Engineer: The target is a putative bacterial transposase: MAKRTRHATYNTNYHLVWCPKFRRPVLAGDVGKRLAELLPEYVRALDGEVIDLVVQPDHVHLFASFPPDLAISQIVYRLKGASARQLRKEFPHLKSRLPSLWTRSYYVGTAGNVSAATIQRYIDAQKGR
The starting binder is a nanobody: EVQLLESGGGLVQAGDSLRLSCAASGRTSSIRRMGWFRQAPGKEREFVAAIFVAFPFAYYADSVKGRFTISRDNAKNTVYLQMNSLKPEDTAIYYCAALTRIFYGLSVDPADWDYWGQGTQVTVSS

The predicted pose of the binder on its target:
């Protein structure tokens, strides 16, 4: 029997980084703690696994593996959408003070092409956006 | 039950380089990050550097940025700390540590780390 390639046998590990709108430090305190609870649930709902998660006041690092069933752009879209809906519901100031929770963009890296300098440049570029 | 074994410490002159190694064994699949801390006499244990297991992404204490580089050999479950331009204030016992829990911040607090090595002495003379 031929080995099932890429559909069921292999997951891809991603380093995902994204920021709140304008890069405002809105993920401090209870918002950040809540995000850290929600993201693992959403990752599991997409058949992924959290490897590690770092929430900073003005950006998120998500290290996660996903099967190849869904493009990484669609995975990020769903994670950002679900978290924005839930956090803005639970923390009204995120709804009243921001036009959206997240910027449109994200950084994605895989093994062999992740650099701290590139990630910092991405984060710096999100200020005011 | 993770075991960590440091090596590579010693006595060097200011300006010299030194490379520390830390080999992990036991339930290494549970390790999410590996890192280095240090403790000088009469001081608290302080963060030096850490690296994520899934990616070669690292973070450093401000006092060592640009001089120290942490790296990992995925095949051997070993991390290294390359210490360049050593100063007398780098003198300390250097401890390898492993983080096995999901932790939502950049952990620099020793209390957040689950497993520790025995330490290796680094002495930098002027």
Where does it sit?

Analyst: Against the target's strand residues Val50 to Gln56, His15, His61 and Phe63, with helical Lys33, Ala36 and Ala116 nearby. Numbering is sequential along each chain, with no antibody scheme. Every structure and binding outcome here is computed, and none is measured.

Engineer: The first step is Y104W with G105T, in CDR3. Is predicted binding stronger or weaker?

Analyst: Stronger, and this becomes the parent sequence. Trp104 keeps the tyrosine's backbone hydrogen bond to target Val55 and its packing on Lys33 and Ala36, and adds packing on Gly32 and Val55. Thr105 only grazes the strand. The larger ring may help, but the mutations aren't separated.

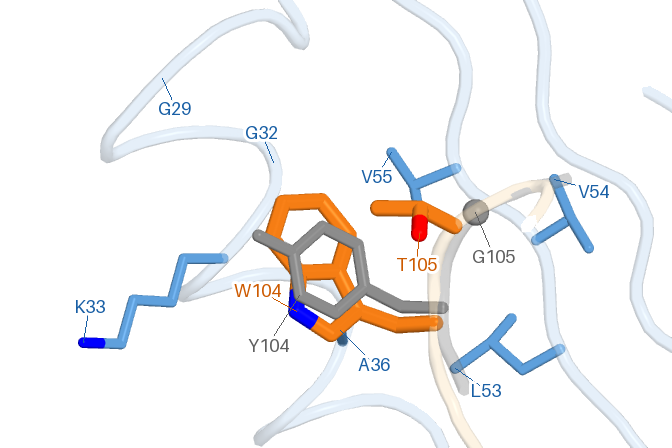
Y104W and G105T near target Lys33, Ala36 and Val55, with old side chains gray, new ones orange and target residues blue. Each close-up shows one of several predicted models, with close polar atoms joined by dashes; some don't hold up in repeat predictions, and the text doesn't count them.

Engineer: With R33Y in CDR1, does the binder hold on differently?

Analyst: Yes, its predicted hold is far weaker. Arg33 forms a salt bridge with target Asp52, which neutral tyrosine cannot replace, and no reliable pose emerges.

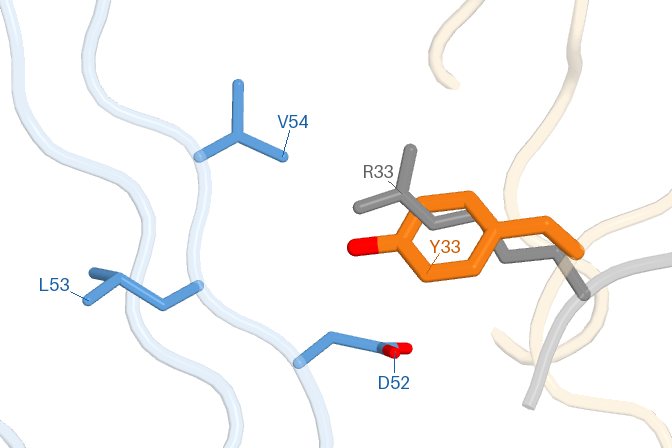
R33Y beside target Asp52, Leu53 and Val54.

Engineer: Is binding lost with F55N in CDR2 and I102M in CDR3?

Analyst: Yes, predicted binding falls steeply, leaving the placement uncertain. Phe55 lies across target Tyr14, His15, Phe63 and Val114, among others, while Ile102 touches Val50. Small, polar asparagine probably covers that patch poorly, though methionine may contribute.

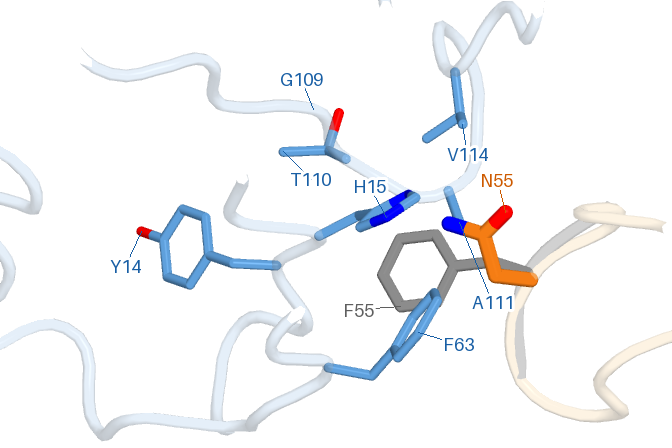
F55N laid onto the earlier pose, near target His15, Phe63 and Val114.

Engineer: What's the verdict on F52R in CDR2 with L106Q in CDR3?

Analyst: Very unfavorable in the prediction, with no dependable pose. Phe52 rests on target Asp52, Val54 and Phe63, and Leu106 on Val54 and Gln56. Both replacements are polar, plausibly a poor match for Val54.

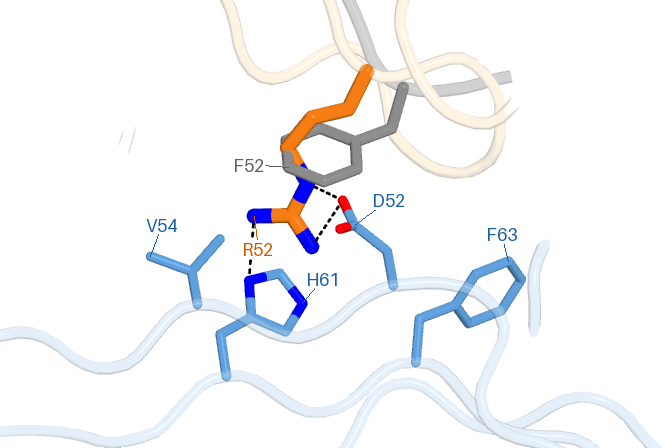
F52R near target Asp52, Val54 and Phe63.

Engineer: R32Y in CDR1 with I102T: stronger or weaker?

Analyst: Much weaker, as modelled, and the binder's position is unresolved. Arg32 donates a hydrogen bond to the backbone of target Ile51, which a stiff ring may not manage. Threonine also offers Val50 less nonpolar surface than Ile102 does. Either could matter.

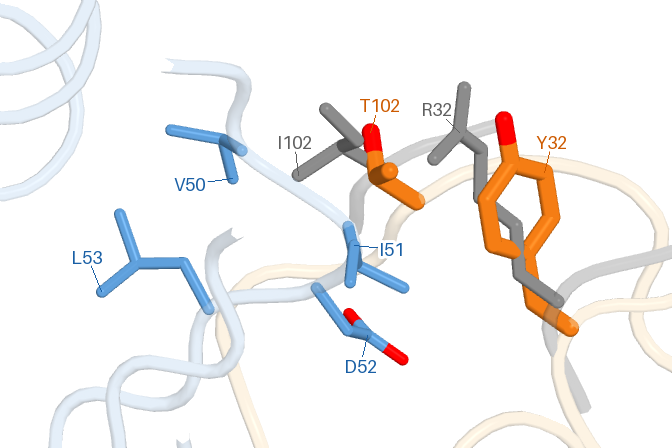
R32Y and I102T beside target Val50, Ile51 and Asp52.

Engineer: Do F55K and W104Q change the hold?

Analyst: Yes, it is predicted to loosen drastically, without a trustworthy pose. Flexible polar side chains replace the binder's rings at target Phe63 and Ala36, possibly weakening both ends of the interface.

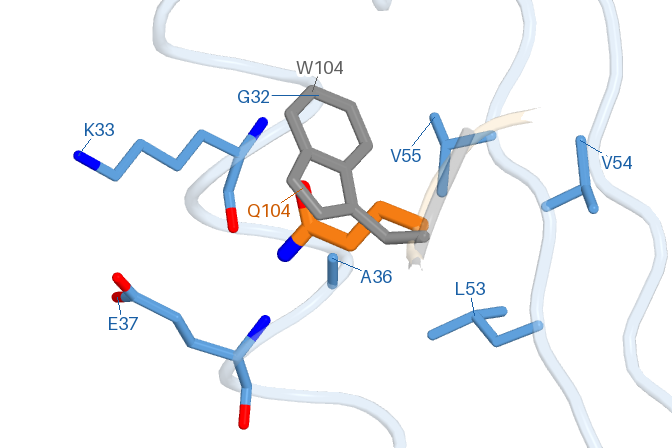
W104Q laid onto the earlier pose, near target Lys33, Ala36 and Val55.

Engineer: Is binding lost with F52H and I102T?

Analyst: Yes, a large decline is predicted, and the model settles on no pose. The binder's contacts with target Val54 and Val50 both get more polar side chains, so the cause remains ambiguous.

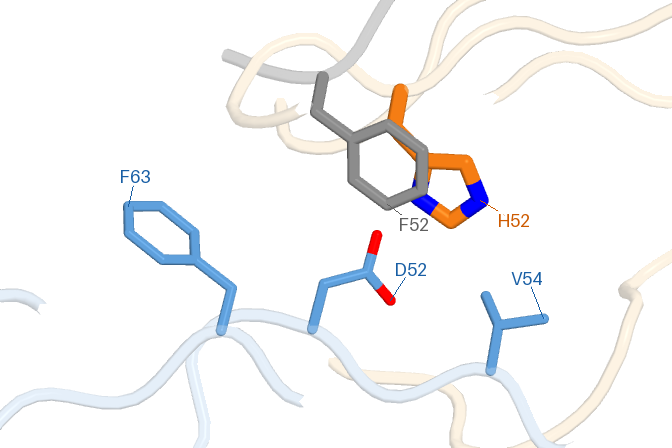
F52H near target Asp52, Val54 and Phe63.

Engineer: What's the verdict on F103K with W104Y, in CDR3?

Analyst: No real change is predicted, so the parent sequence stays. Phe103 only brushes target Asp52 and Leu53, and Lys103 makes no lasting contact. Tyr104 packs on Ala36 and Leu53 and makes backbone hydrogen bonds to Leu53 and Val55. Tryptophan therefore seems replaceable.

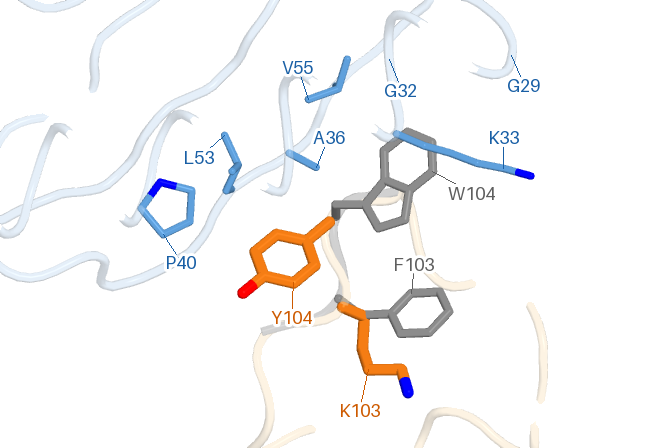
W104Y and F103K near target Ala36, Leu53 and Val55.

Engineer: F52H alone: stronger or weaker?

Analyst: Weaker, by prediction. His52 hydrogen-bonds to target Asp52 but gives up the phenylalanine's packing on Val54 and Phe63, and binder Phe57 loses contact with His15. The polar bond apparently doesn't repay the lost packing. The drop is milder than with I102T included, suggesting that Ile102 matters too.

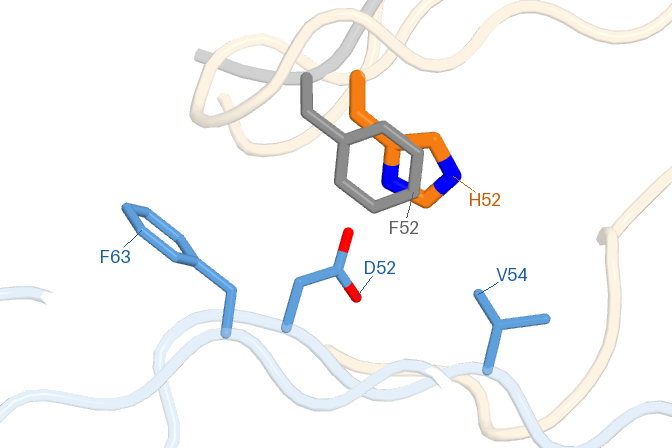
F52H alone beside target Asp52, Val54 and Phe63.

Engineer: Does the hold change with F55N and T105Y?

Analyst: Yes, the computed hold is far poorer, with no credible pose. Thr105 has little contact to lose, although tyrosine could crowd the strand. Asparagine again replaces the ring against target His15 and Phe63, making F55N the likelier cause.

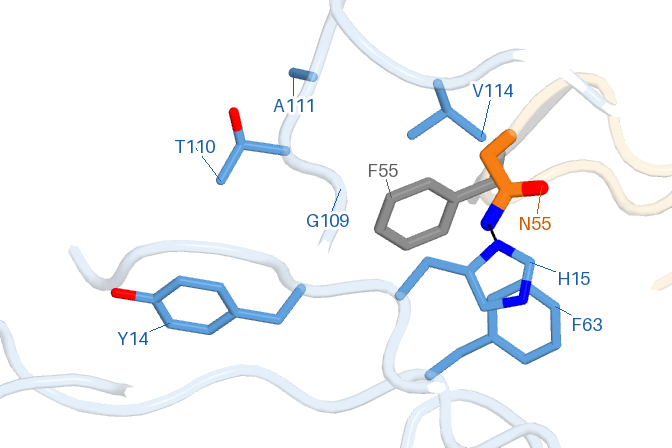
F55N near target Tyr14, His15 and Phe63.

Engineer: Is binding lost with R33W?

Analyst: Yes, heavily in the prediction, and the placement is unreliable. Like tyrosine, tryptophan brings bulk without the positive charge that pairs with target Asp52.

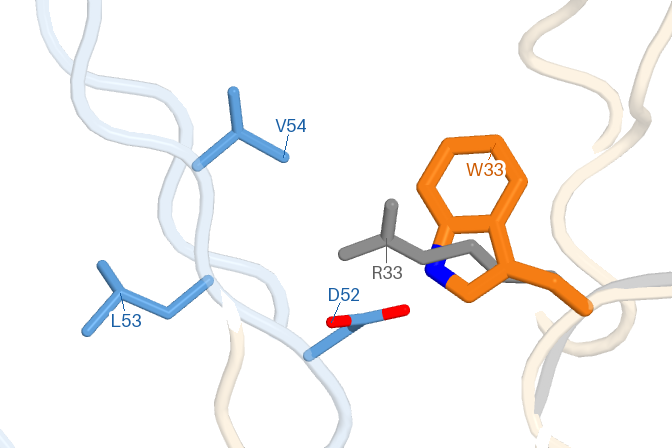
R33W laid onto the earlier pose, beside target Asp52 and Val54.

Engineer: What's the verdict on R33H with F55A?

Analyst: Strongly unfavorable for predicted binding, with no convincing pose. Histidine is shorter than arginine and mostly neutral, a poor partner for target Asp52, while alanine removes the ring against Phe63. Their shares can't be separated.

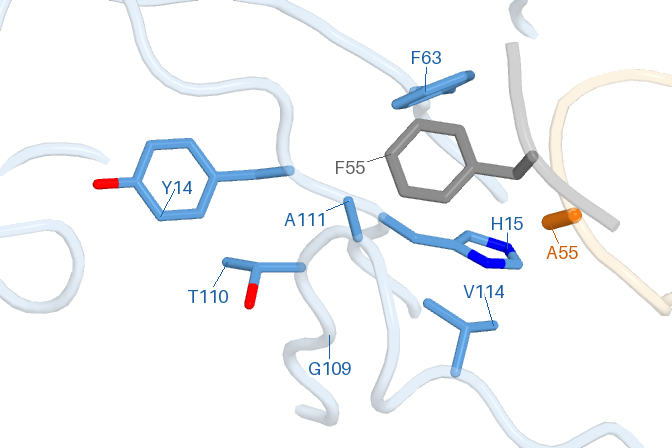
F55A near target His15, Phe63 and Val114.

Engineer: R32K: stronger or weaker?

Analyst: Predicted stronger, and it becomes the parent sequence. Lys32 keeps the hydrogen bond to target Ile51's backbone and also packs on Asp52. The pose shifts: binder Ala54 gains Phe63, Phe55 gains His61, and Ile102 gains Asp52. Meanwhile Phe52 leaves Phe63, Phe55 leaves Tyr14, and Arg33 loses its salt bridge. That bridge is apparently dispensable in this pose, and the gain may come from the overall repacking.

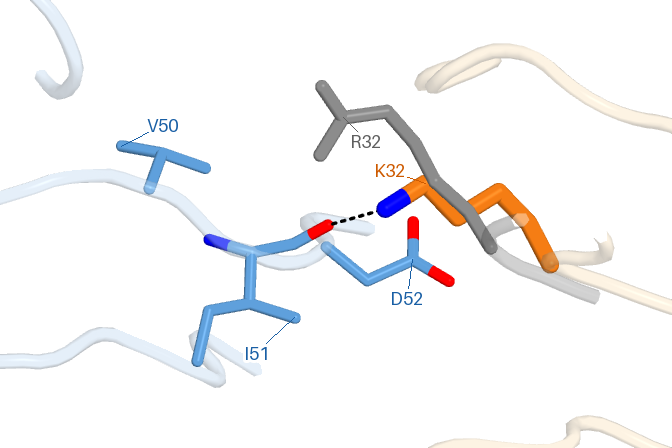
R32K beside target Val50, Ile51 and Asp52.

Engineer: With F55I and W104G, does it hold on differently?

Analyst: Yes, far better in the prediction, giving a new parent sequence. Phe55 in the shifted pose touches target His15, Asp52, Val54, His61 and Phe63, whereas Ile55 packs on Asp52, Leu53 and His61. Binder Pro56 gains His61, and Phe57 gains Gln56. Gly104 sheds the ring's packing but keeps the backbone bond to Val55. A compact hydrophobic residue at 55 may let CDR2 seat better, but neither mutation is isolated, and the contacts don't fully explain so large a gain.

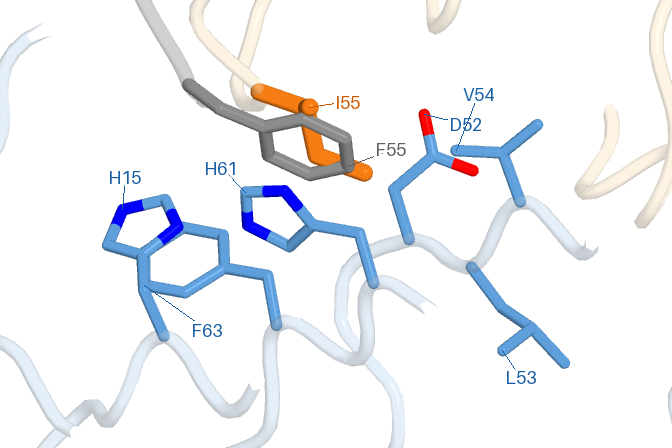
F55I near target Asp52, Leu53 and His61.

Engineer: Is binding lost with P56D and F57Q, in CDR2?

Analyst: Yes, predicted binding drops sharply. Pro56 nestles against target His61, Val114, Ala116 and Ile119, while Asp56 finds no stable contact. Gln57 merely skims Val54 and Gln56, where Phe57 packs on Gln56. A charge probably suits that largely nonpolar patch badly, and losing proline may also loosen the loop.

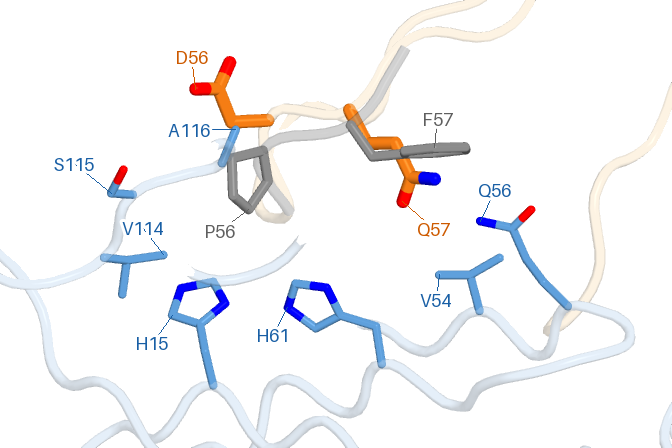
P56D and F57Q near target Gln56, His61, Val114 and Ala116.

Engineer: What's the verdict on K32R with A54Y?

Analyst: About equal in predicted binding, so the parent sequence stays. Arg32 keeps the bond to target Ile51 and packs on Asp52. Tyr54 adds Ile51 to alanine's contact with Phe63, while binder Ile55 gains Val54 and Ile102 gains Ile51. The extra contacts bring no net benefit, perhaps because the mutations offset each other.

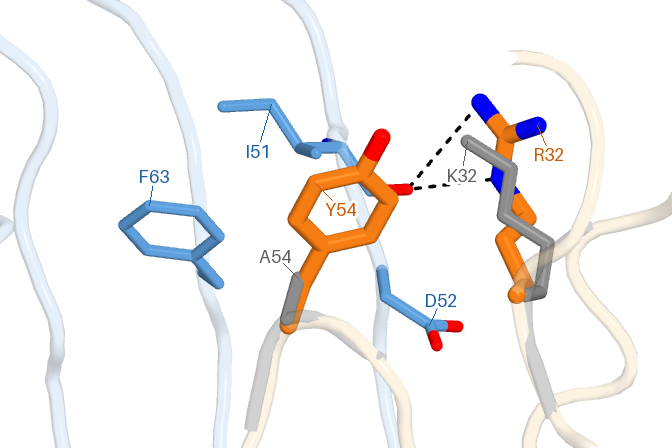
A54Y and K32R near target Ile51, Asp52 and Phe63.

Engineer: Which design comes out best overall?

Analyst: The one carrying R32K, F55I, Y104G and G105T relative to the start. It is predicted to bind far better, with a confidently modelled interface: EVQLLESGGGLVQAGDSLRLSCAASGRTSSIKRMGWFRQAPGKEREFVAAIFVAIPFAYYADSVKGRFTISRDNAKNTVYLQMNSLKPEDTAIYYCAALTRIFGTLSVDPADWDYWGQGTQVTVSS

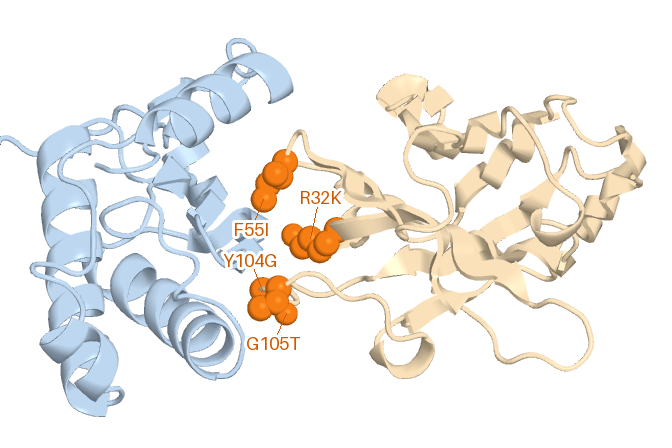
The final complex, with the target pale blue, the binder pale orange and side chains that differ from the start as orange spheres.

Engineer: What does this target want from a binder?

Analyst: The predictions favor hydrogen bonds to its strand backbone, with nonpolar packing alongside. Binder Lys32 bonds to target Ile51, and the backbone of binder residue 104 bonds to Val55, needing no large side chain in the final design. In CDR2, they favor Phe52 over target Val54, Ile55 against Leu53 and His61, Pro56 by Val114, Ala116 and Ile119, and Phe57 on Gln56. In CDR3, hydrophobic Ile102 and Leu106 cover target Val50 and Val54.

They disfavor polar or charged replacements at those packing positions, although most of that evidence comes from paired mutations. Aromatic rings at binder position 33 also fare badly in the earlier pose, so keeping Arg33 is the cautious choice even without its salt bridge.